The starting design was a 76-residue minibinder, modelled against a bacterial radical SAM protein.

Target sequence: MDGIVDIYMPDFKFWDPEMAKKYVKAKDYPEAARQAIQEMHRQVGDLVFDENGLARRGLLVRHLIMPGGIAGTREIMRFLAEELSPYAYVNLMDQYHPAGQVGFEKYAEINRGISREDYEEAVSVAKEAGLSRFDVRRPLTPFFRKTW

Starting design: SRRERLRRRARRFLRRLRDIFRARALADVIVVLNPGDGVTLAATPLDSDEDDVYFELIEYDPEGRPLDSVRLRLRR

Structure prediction before any mutation:
Amino acid sequence: MDGIVDIYMPDFKFWDPEMAKKYVKAKDYPEAARQAIQEMHRQVGDLVFDENGLARRGLLVRHLIMPGGIAGTREIMRFLAEELSPYAYVNLMDQYHPAGQVGFEKYAEINRGISREDYEEAVSVAKEAGLSRFDVRRPLTPFFRKTW
Amino acid sequence: SRRERLRRRARRFLRRLRDIFRARALADVIVVLNPGDGVTLAATPLDSDEDDVYFELIEYDPEGRPLDSVRLRLRR
Repeated sequence: MDGIVDIYMPDFKFWDPEMAKKYVKAKDYPEAARQAIQEMHRQVGDLVFDENGLARRGLLVRHLIMPGGIAGTREIMRFLAEELSPYAYVNLMDQYHPAGQVGFEKYAEINRGISREDYEEAVSVAKEAGLSRFDVRRPLTPFFRKTW
Repeated sequence: SRRERLRRRARRFLRRLRDIFRARALADVIVVLNPGDGVTLAATPLDSDEDDVYFELIEYDPEGRPLDSVRLRLRR
């Protein structure tokens, strides 16, 4: 894939192996995601746009904000800023809604939506970690342009 | 046919993706080629199960309209 892929848009879901084991049945997911994202960044670099605002090459990390901090957003943002690049481009997604097996008896700790305060805290955490490039809209399509 | 051409490009994609992503992270990545330069090609993850990862491989025209697509399976 080196030299062939122009844009990678990985989803970094969980920092804690125990949360990854619980919610995606993969305790090794966080380490695999970190390694994959580092390799993607090595191949394509930070995200760049052309003169018309079209994304042309680079890495965009998608991250879904979850209730109760279970995704480990602070740790993920610190990893991106400190181990990857302070110019890492992030799509902070706030569209979590309880579904599937989530309910009062099972996964009750995430049986709520994301509040405005939860979202604002996640943005603040990302800025404190050193990130400055965010897309705050819904999940982006593979063909996307800057909105600003 | 255009679908057959898309499937051949997809096979090259799948082989190369495997080497980079170490299986588990592969299921969550969107991969884009040639954005806005003629025909854009994107591999978008679909719902997956324990044994397989599914992708939709989509072609886009220069205006971002979808042209053609195929569904692909990669064994974990």

The binder's first strand ran alongside a target strand, with I30 and V32 making backbone hydrogen bonds to the target's M9, I7 and D6. Its first helix lay over the target's N-terminal residues, F21 rested on the target's Y8, A36 and M40, and its second strand reached the target's P142 and F143.

All structures and binding effects here were computed, not measured, and could be mistaken. Each step was compared with the working design, the best so far, and its substitutions were discarded unless noted as kept.

Step 1 changed F to W at position 21, I to P at 30 and V to R at 32. F21 had lain against the target's Y8, A36 and M40, while I30 and V32 paired with its strand. The predicted effect on binding was strongly detrimental, and no reliable pose emerged. Proline lacks a backbone NH and may have disrupted the pairing, though its effect was not isolated.

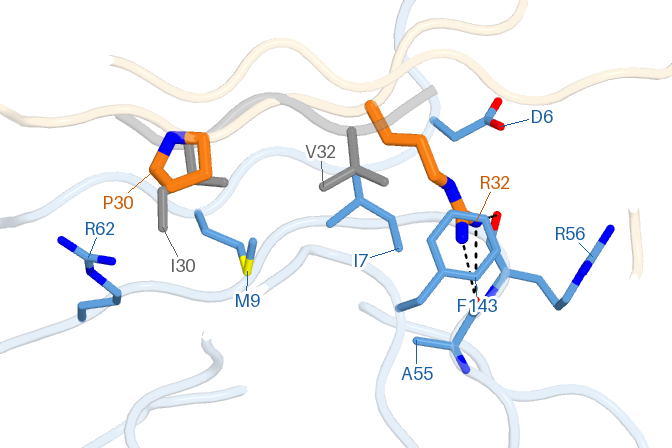
V to R at 32 and I to P at 30 near the target's D6, I7, M9 and R62, with old side chains gray, new ones orange and target residues blue. Dashes in these pictures mark polar contacts in a single prediction; the description keeps to bonds found in a majority of the models.

Step 2 changed V to L at position 32, D to V at 61 and E to Y at 63. V32 had contacted the target's I7 and P142; the other two grazed its F143. The computed change in binding was a large decrease, with no dependable placement. Leucine favors strands less than valine does, one possible cause among the three.

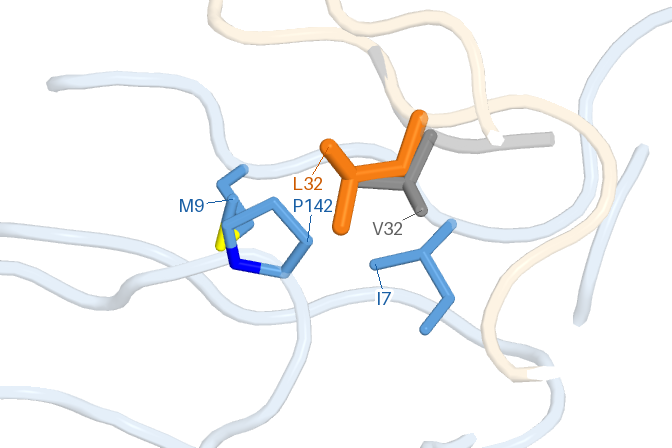
V to L at 32 beside the target's I7, M9 and P142.

Step 3 changed F to L at position 13, R to H at 16 and V to I at 32. F13 and R16 had touched the target's M1, R16 also its I4, and V32 its I7 and P142. The modelled interaction gained considerable strength, and all three were kept. L13 brushed the target's I4 and V5, and H16 rested on its I4. I32 preserved the strand pairing and also reached the target's M9. Isoleucine adds a carbon while retaining valine's strand-friendly branching, which plausibly helped, although the credit could not be divided.

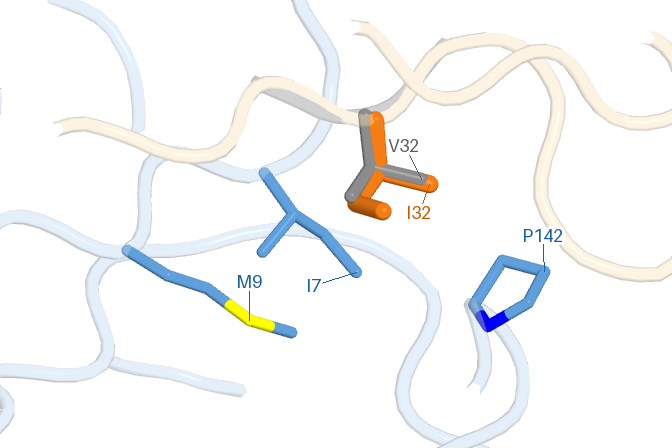
V to I at 32 with the target's I7, M9 and P142.

Step 4 changed L to F at position 26, G to A at 36 and T to M at 40. L26 had no consistent contact, G36 skimmed the target's L54, R56 and F143, and T40 sat on its P142 and F143. With these introduced, binding was expected to weaken greatly. No convincing pose was found; three larger side chains may have crowded the interface or strained the fold.

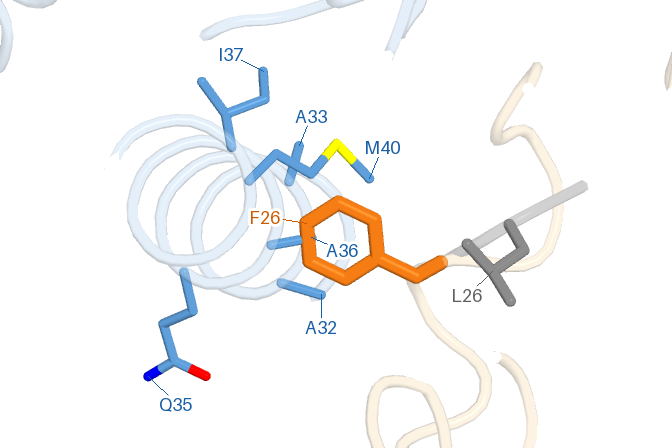
L to F at 26, overlaid on the earlier pose, near the target's A32, A36 and M40.

Step 5 changed L to F at position 13, I to K at 32 and E to S at 63. L13 and E63 had only slight contacts, while I32 lay against the target's I7, M9 and P142. The predicted effect was very unfavorable. The pose shifted, K32 kept the backbone bonds but missed the target's M9, and H16 and L33 left its I4. Lysine's charge may have suited this largely nonpolar site poorly.

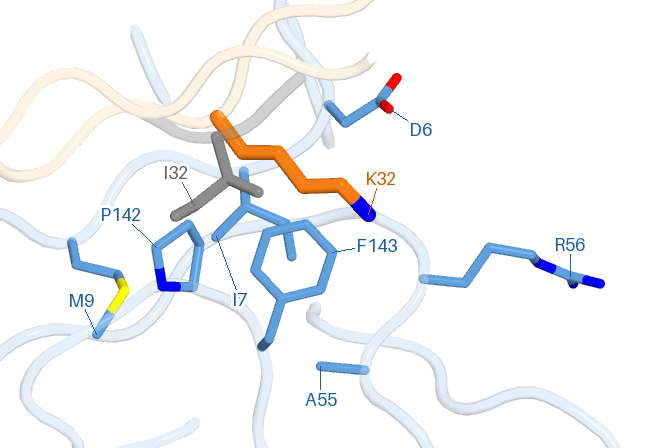
I to K at 32 among the target's D6, I7, M9, P142 and F143.

Step 6 changed D to S at position 28, N to R at 34 and Y to R at 60. The binder's D28 had a backbone bond to the target's D11 and a salt bridge to its K13. N34 bonded to the target's D6, and Y60 touched its P142. Computed binding fell sharply. R34 added a bond to the target's A55 backbone, but S28 lost both D11 and K13, and R60 traded P142 for F143. The lost interactions at 28 were a plausible cause.

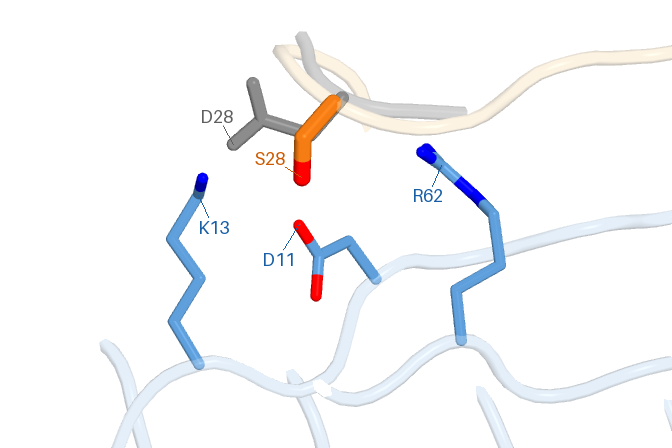
D to S at 28 near the target's D11, K13 and R62.

Step 7 changed I to T at position 30, N to R at 34 and E to R at 63. I30 had contacted the target's M9 and R62, N34 its D6, and E63, faintly, its F143. The modelled interaction grew stronger, and all three were kept. T30 maintained the pairing with the target's M9, and R63 made no lasting contact. R34 retained the bond to the target's D6 and added bonds to its A55 and P142 backbones, perhaps outweighing repulsion from its R56. Since R34 also appeared in step 6, it evidently did not guarantee a gain.

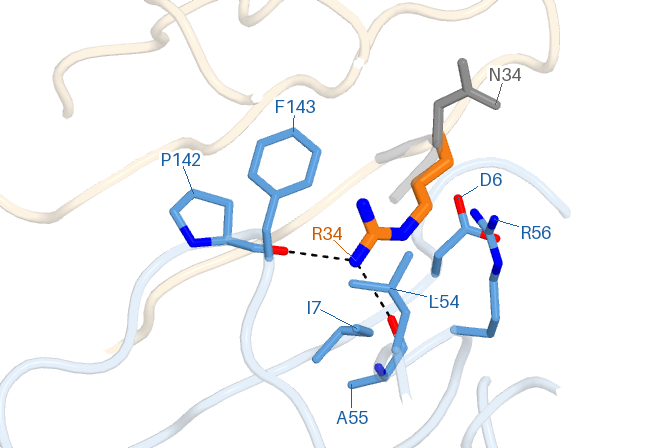
N to R at 34 with the target's D6, A55, R56 and P142.

Step 8 changed H to I at position 16, D to M at 28 and I to Y at 32. In the working design, H16 now hydrogen-bonded to the target's Y8 and Q43, D28 held its D11 and K13, and I32 lay on its I7 and P142. Binding was expected to become much weaker, and the variant had no trustworthy pose. Removing two polar side chains while adding a ring at 32 probably disturbed several anchors together.

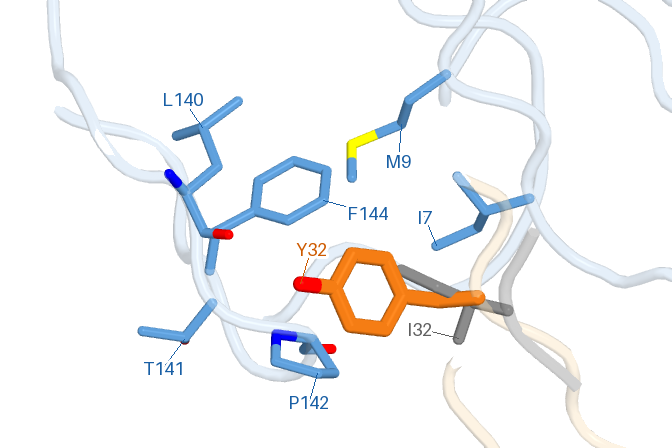
I to Y at 32, overlaid on the earlier pose, near the target's I7, M9 and P142.

Step 9 changed R to Y at position 24, D to H at 28 and I to W at 32. R24 had formed a salt bridge with the target's D28, the binder's own D28 another with the target's K13, and I32 had paired with the target strand. The predicted effect was severely detrimental. Both bridges disappeared, and W32 touched the target's M9 without the backbone bonds, suggesting it was too bulky for the pairing.

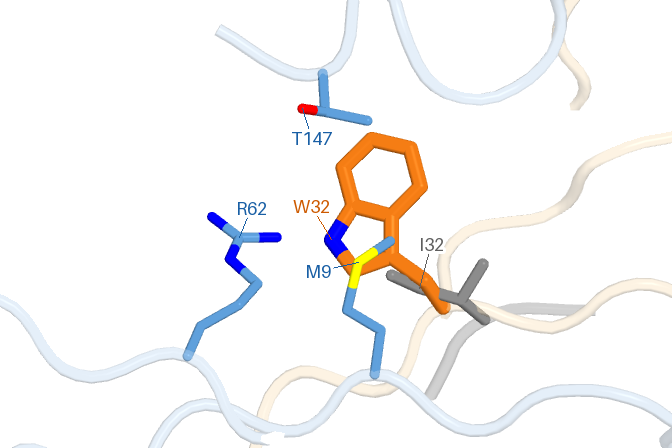
I to W at 32 near the target's M9, R62 and T147, with the old binder overlaid on the new pose.

Step 10 changed I to L at position 20, F to L at 21 and D to E at 28. I20 had touched the target's E39, F21 its Y8, A36, E39 and M40, and D28 its D11 and K13. The computed result was a steep drop in binding. E28 preserved its contacts and L20 added the target's Y8, but L21 no longer held the target. The missing aromatic ring was the likeliest explanation.

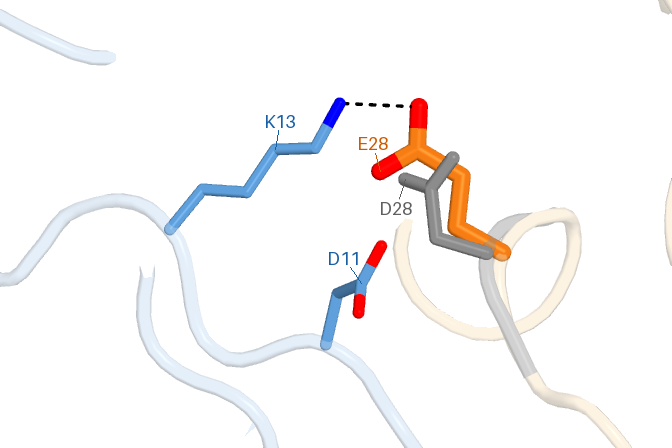
D to E at 28 beside the target's D11 and K13.

Step 11 changed R to V at position 7, H to F at 16 and V to L at 29. R7 had no regular contact, H16 bonded to the target's Y8 and Q43, and V29 sat on its P10 and M40. The modelled interaction lost much of its strength. L29 added the target's Y8, while F16 kept only its I4. A ring without nitrogens could not make histidine's hydrogen bonds, which may have mattered.

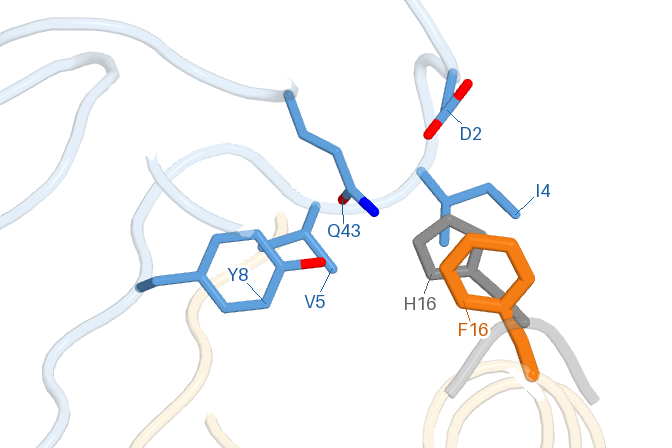
H to F at 16 near the target's I4, Y8 and Q43.

Step 12 changed L to E at position 13, L to M at 33 and R to Q at 34. Both leucines had lain near the target's I4, and R34 bonded to its D6, A55 and P142. With these in place, binding was expected to weaken. E13 and M33 contacted the target's I4 and V5, and Q34 bonded to its I4 and D6. However, Q34 missed the target's A55 and P142, and H16 lost its hold on I4 and Q43; these losses apparently outweighed the additions.

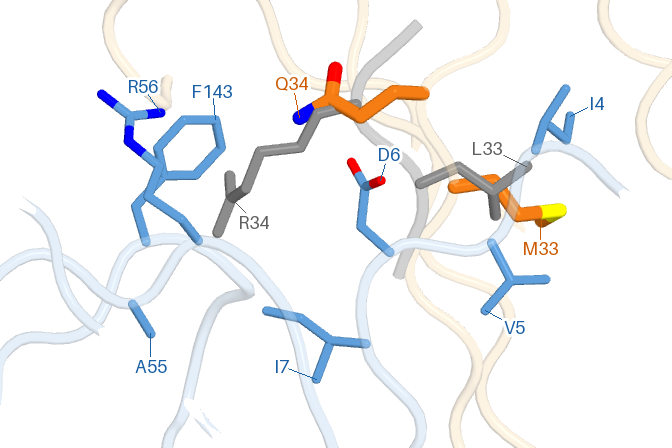
R to Q at 34 and L to M at 33 with the target's I4, V5, D6 and A55.

Step 13 changed I to M at position 20, Y to F at 60 and D to E at 61. I20 had touched the target's E39, Y60 its P142 and F143, and D61 just grazed its F143. The predicted effect was unfavorable. All three kept their contacts, although the binder's D28 lost its backbone bond to the target's D11. The contacts offered no clear explanation.

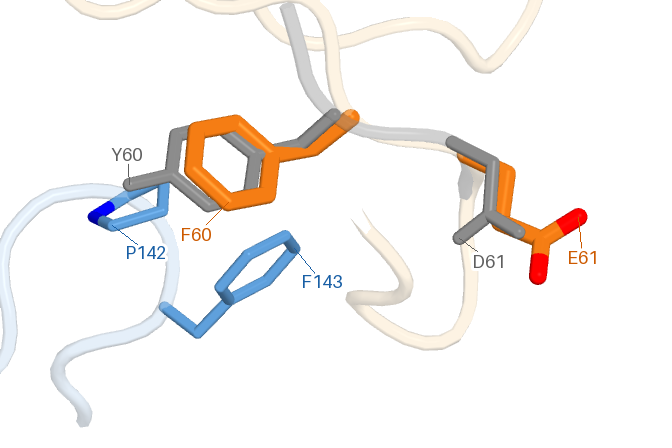
Y to F at 60 and D to E at 61 beside the target's P142 and F143.

Step 14 changed L to R at position 13, V to I at 29 and V to L at 31. L13 had brushed the target's I4 and V5, V29 sat on its P10 and M40, and V31 on its V5 and Y8. Computed binding decreased greatly. I29 and L31 kept those partners, but the pose moved. R13 bonded to the target's Y8 and Q43, while H16 lost I4 and Q43 and F21 lost Y8. Arginine may have competed with H16, or the larger strand residues may have displaced the helix.

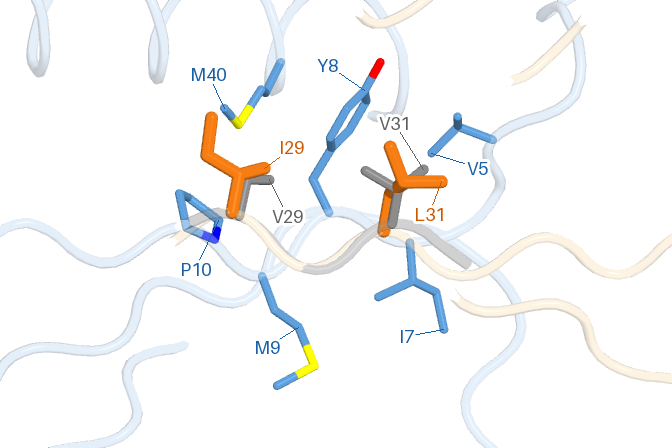
V to I at 29 and V to L at 31 against the target's V5, Y8, P10 and M40.

Step 15 changed R to E at position 24, D to H at 28 and I to R at 32. R24 and D28 had formed salt bridges with the target's D28 and K13 respectively, and I32 lay on its I7 and P142. The modelled interaction lost strength. E24 faced a like charge, and H28 had only a hydrogen bond in place of its bridge. R32 formed a salt bridge with the target's D6 and bonded to its A55, R56 and P142 backbones, but R34 lost D6 and A55, so the gain was probably partly an exchange.

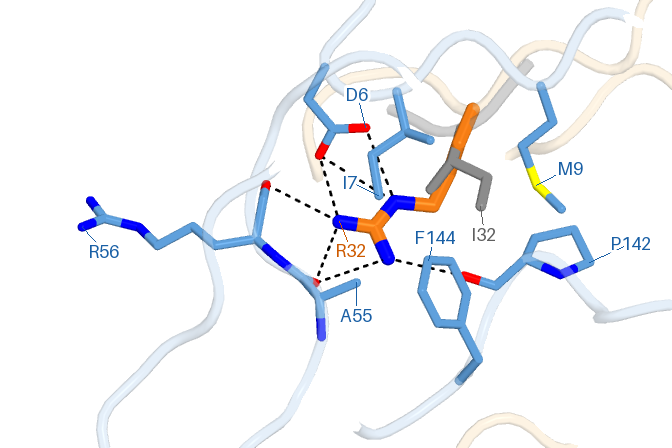
I to R at 32 among the target's D6, I7, A55, R56 and P142.

Step 16 changed H to S at position 16, R to A at 24 and E to D at 50. H16 had engaged the target's I4, Y8 and Q43, R24 its D28, and E50 nothing consistently. Binding was expected to weaken markedly. S16 scarcely reached the target's I4, A24 made no stable contact, and I20 left the target's E39. The shorter side chains at 16 and 24 probably could not span the gap to their polar partners.

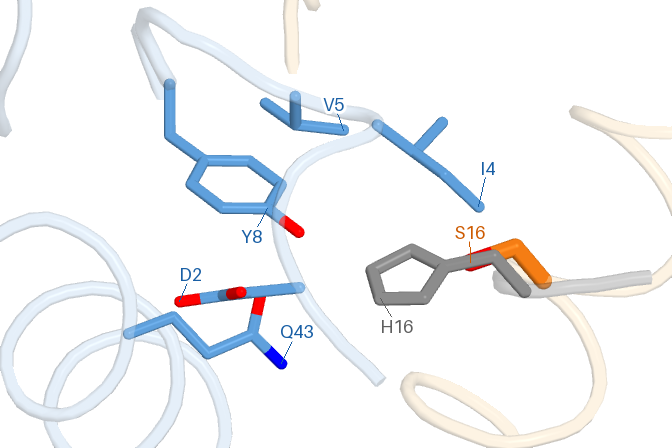
H to S at 16 near the target's I4, Y8 and Q43.

The best design overall came from step 7 and carried L13, H16, I32, T30, R34 and R63. It had a confidently modelled interface and was predicted to bind far better than the start.

Final design: SRRERLRRRARRLLRHLRDIFRARALADVTVILRPGDGVTLAATPLDSDEDDVYFELIEYDPRGRPLDSVRLRLRR

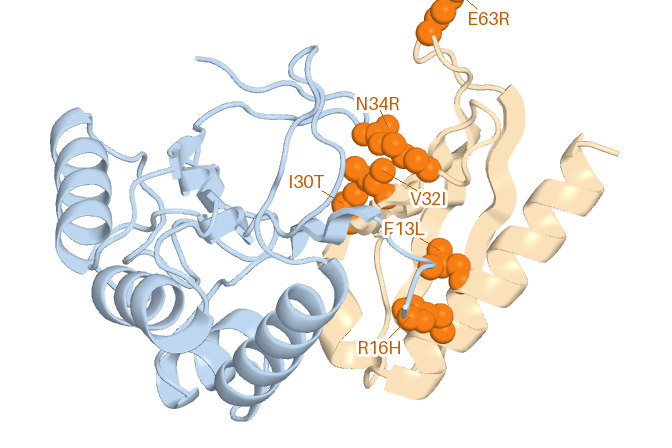
The final complex, with the target pale blue, the binder pale orange and side chains differing from the start as orange spheres.

Although no substitution was tested alone, the predictions favored a binder strand paired with the target's D6 to M9, carrying compact, branched side chains: V29, T30, V31 and I32. Around it they favored an aromatic ring at 21 against the target's Y8, A36 and M40, histidine at 16 for its Y8 and Q43, and tyrosine at 60 on its P142 and F143. Charge was best matched by arginine at 24 facing the target's D28 and aspartate at 28 facing its K13, with arginine at 34 reaching its A55 and P142 backbones. The predictions argued against proline in the pairing strand, aromatic or charged residues at 32, and giving up the polar contacts at 16, 24 and 28, even when new contacts appeared elsewhere.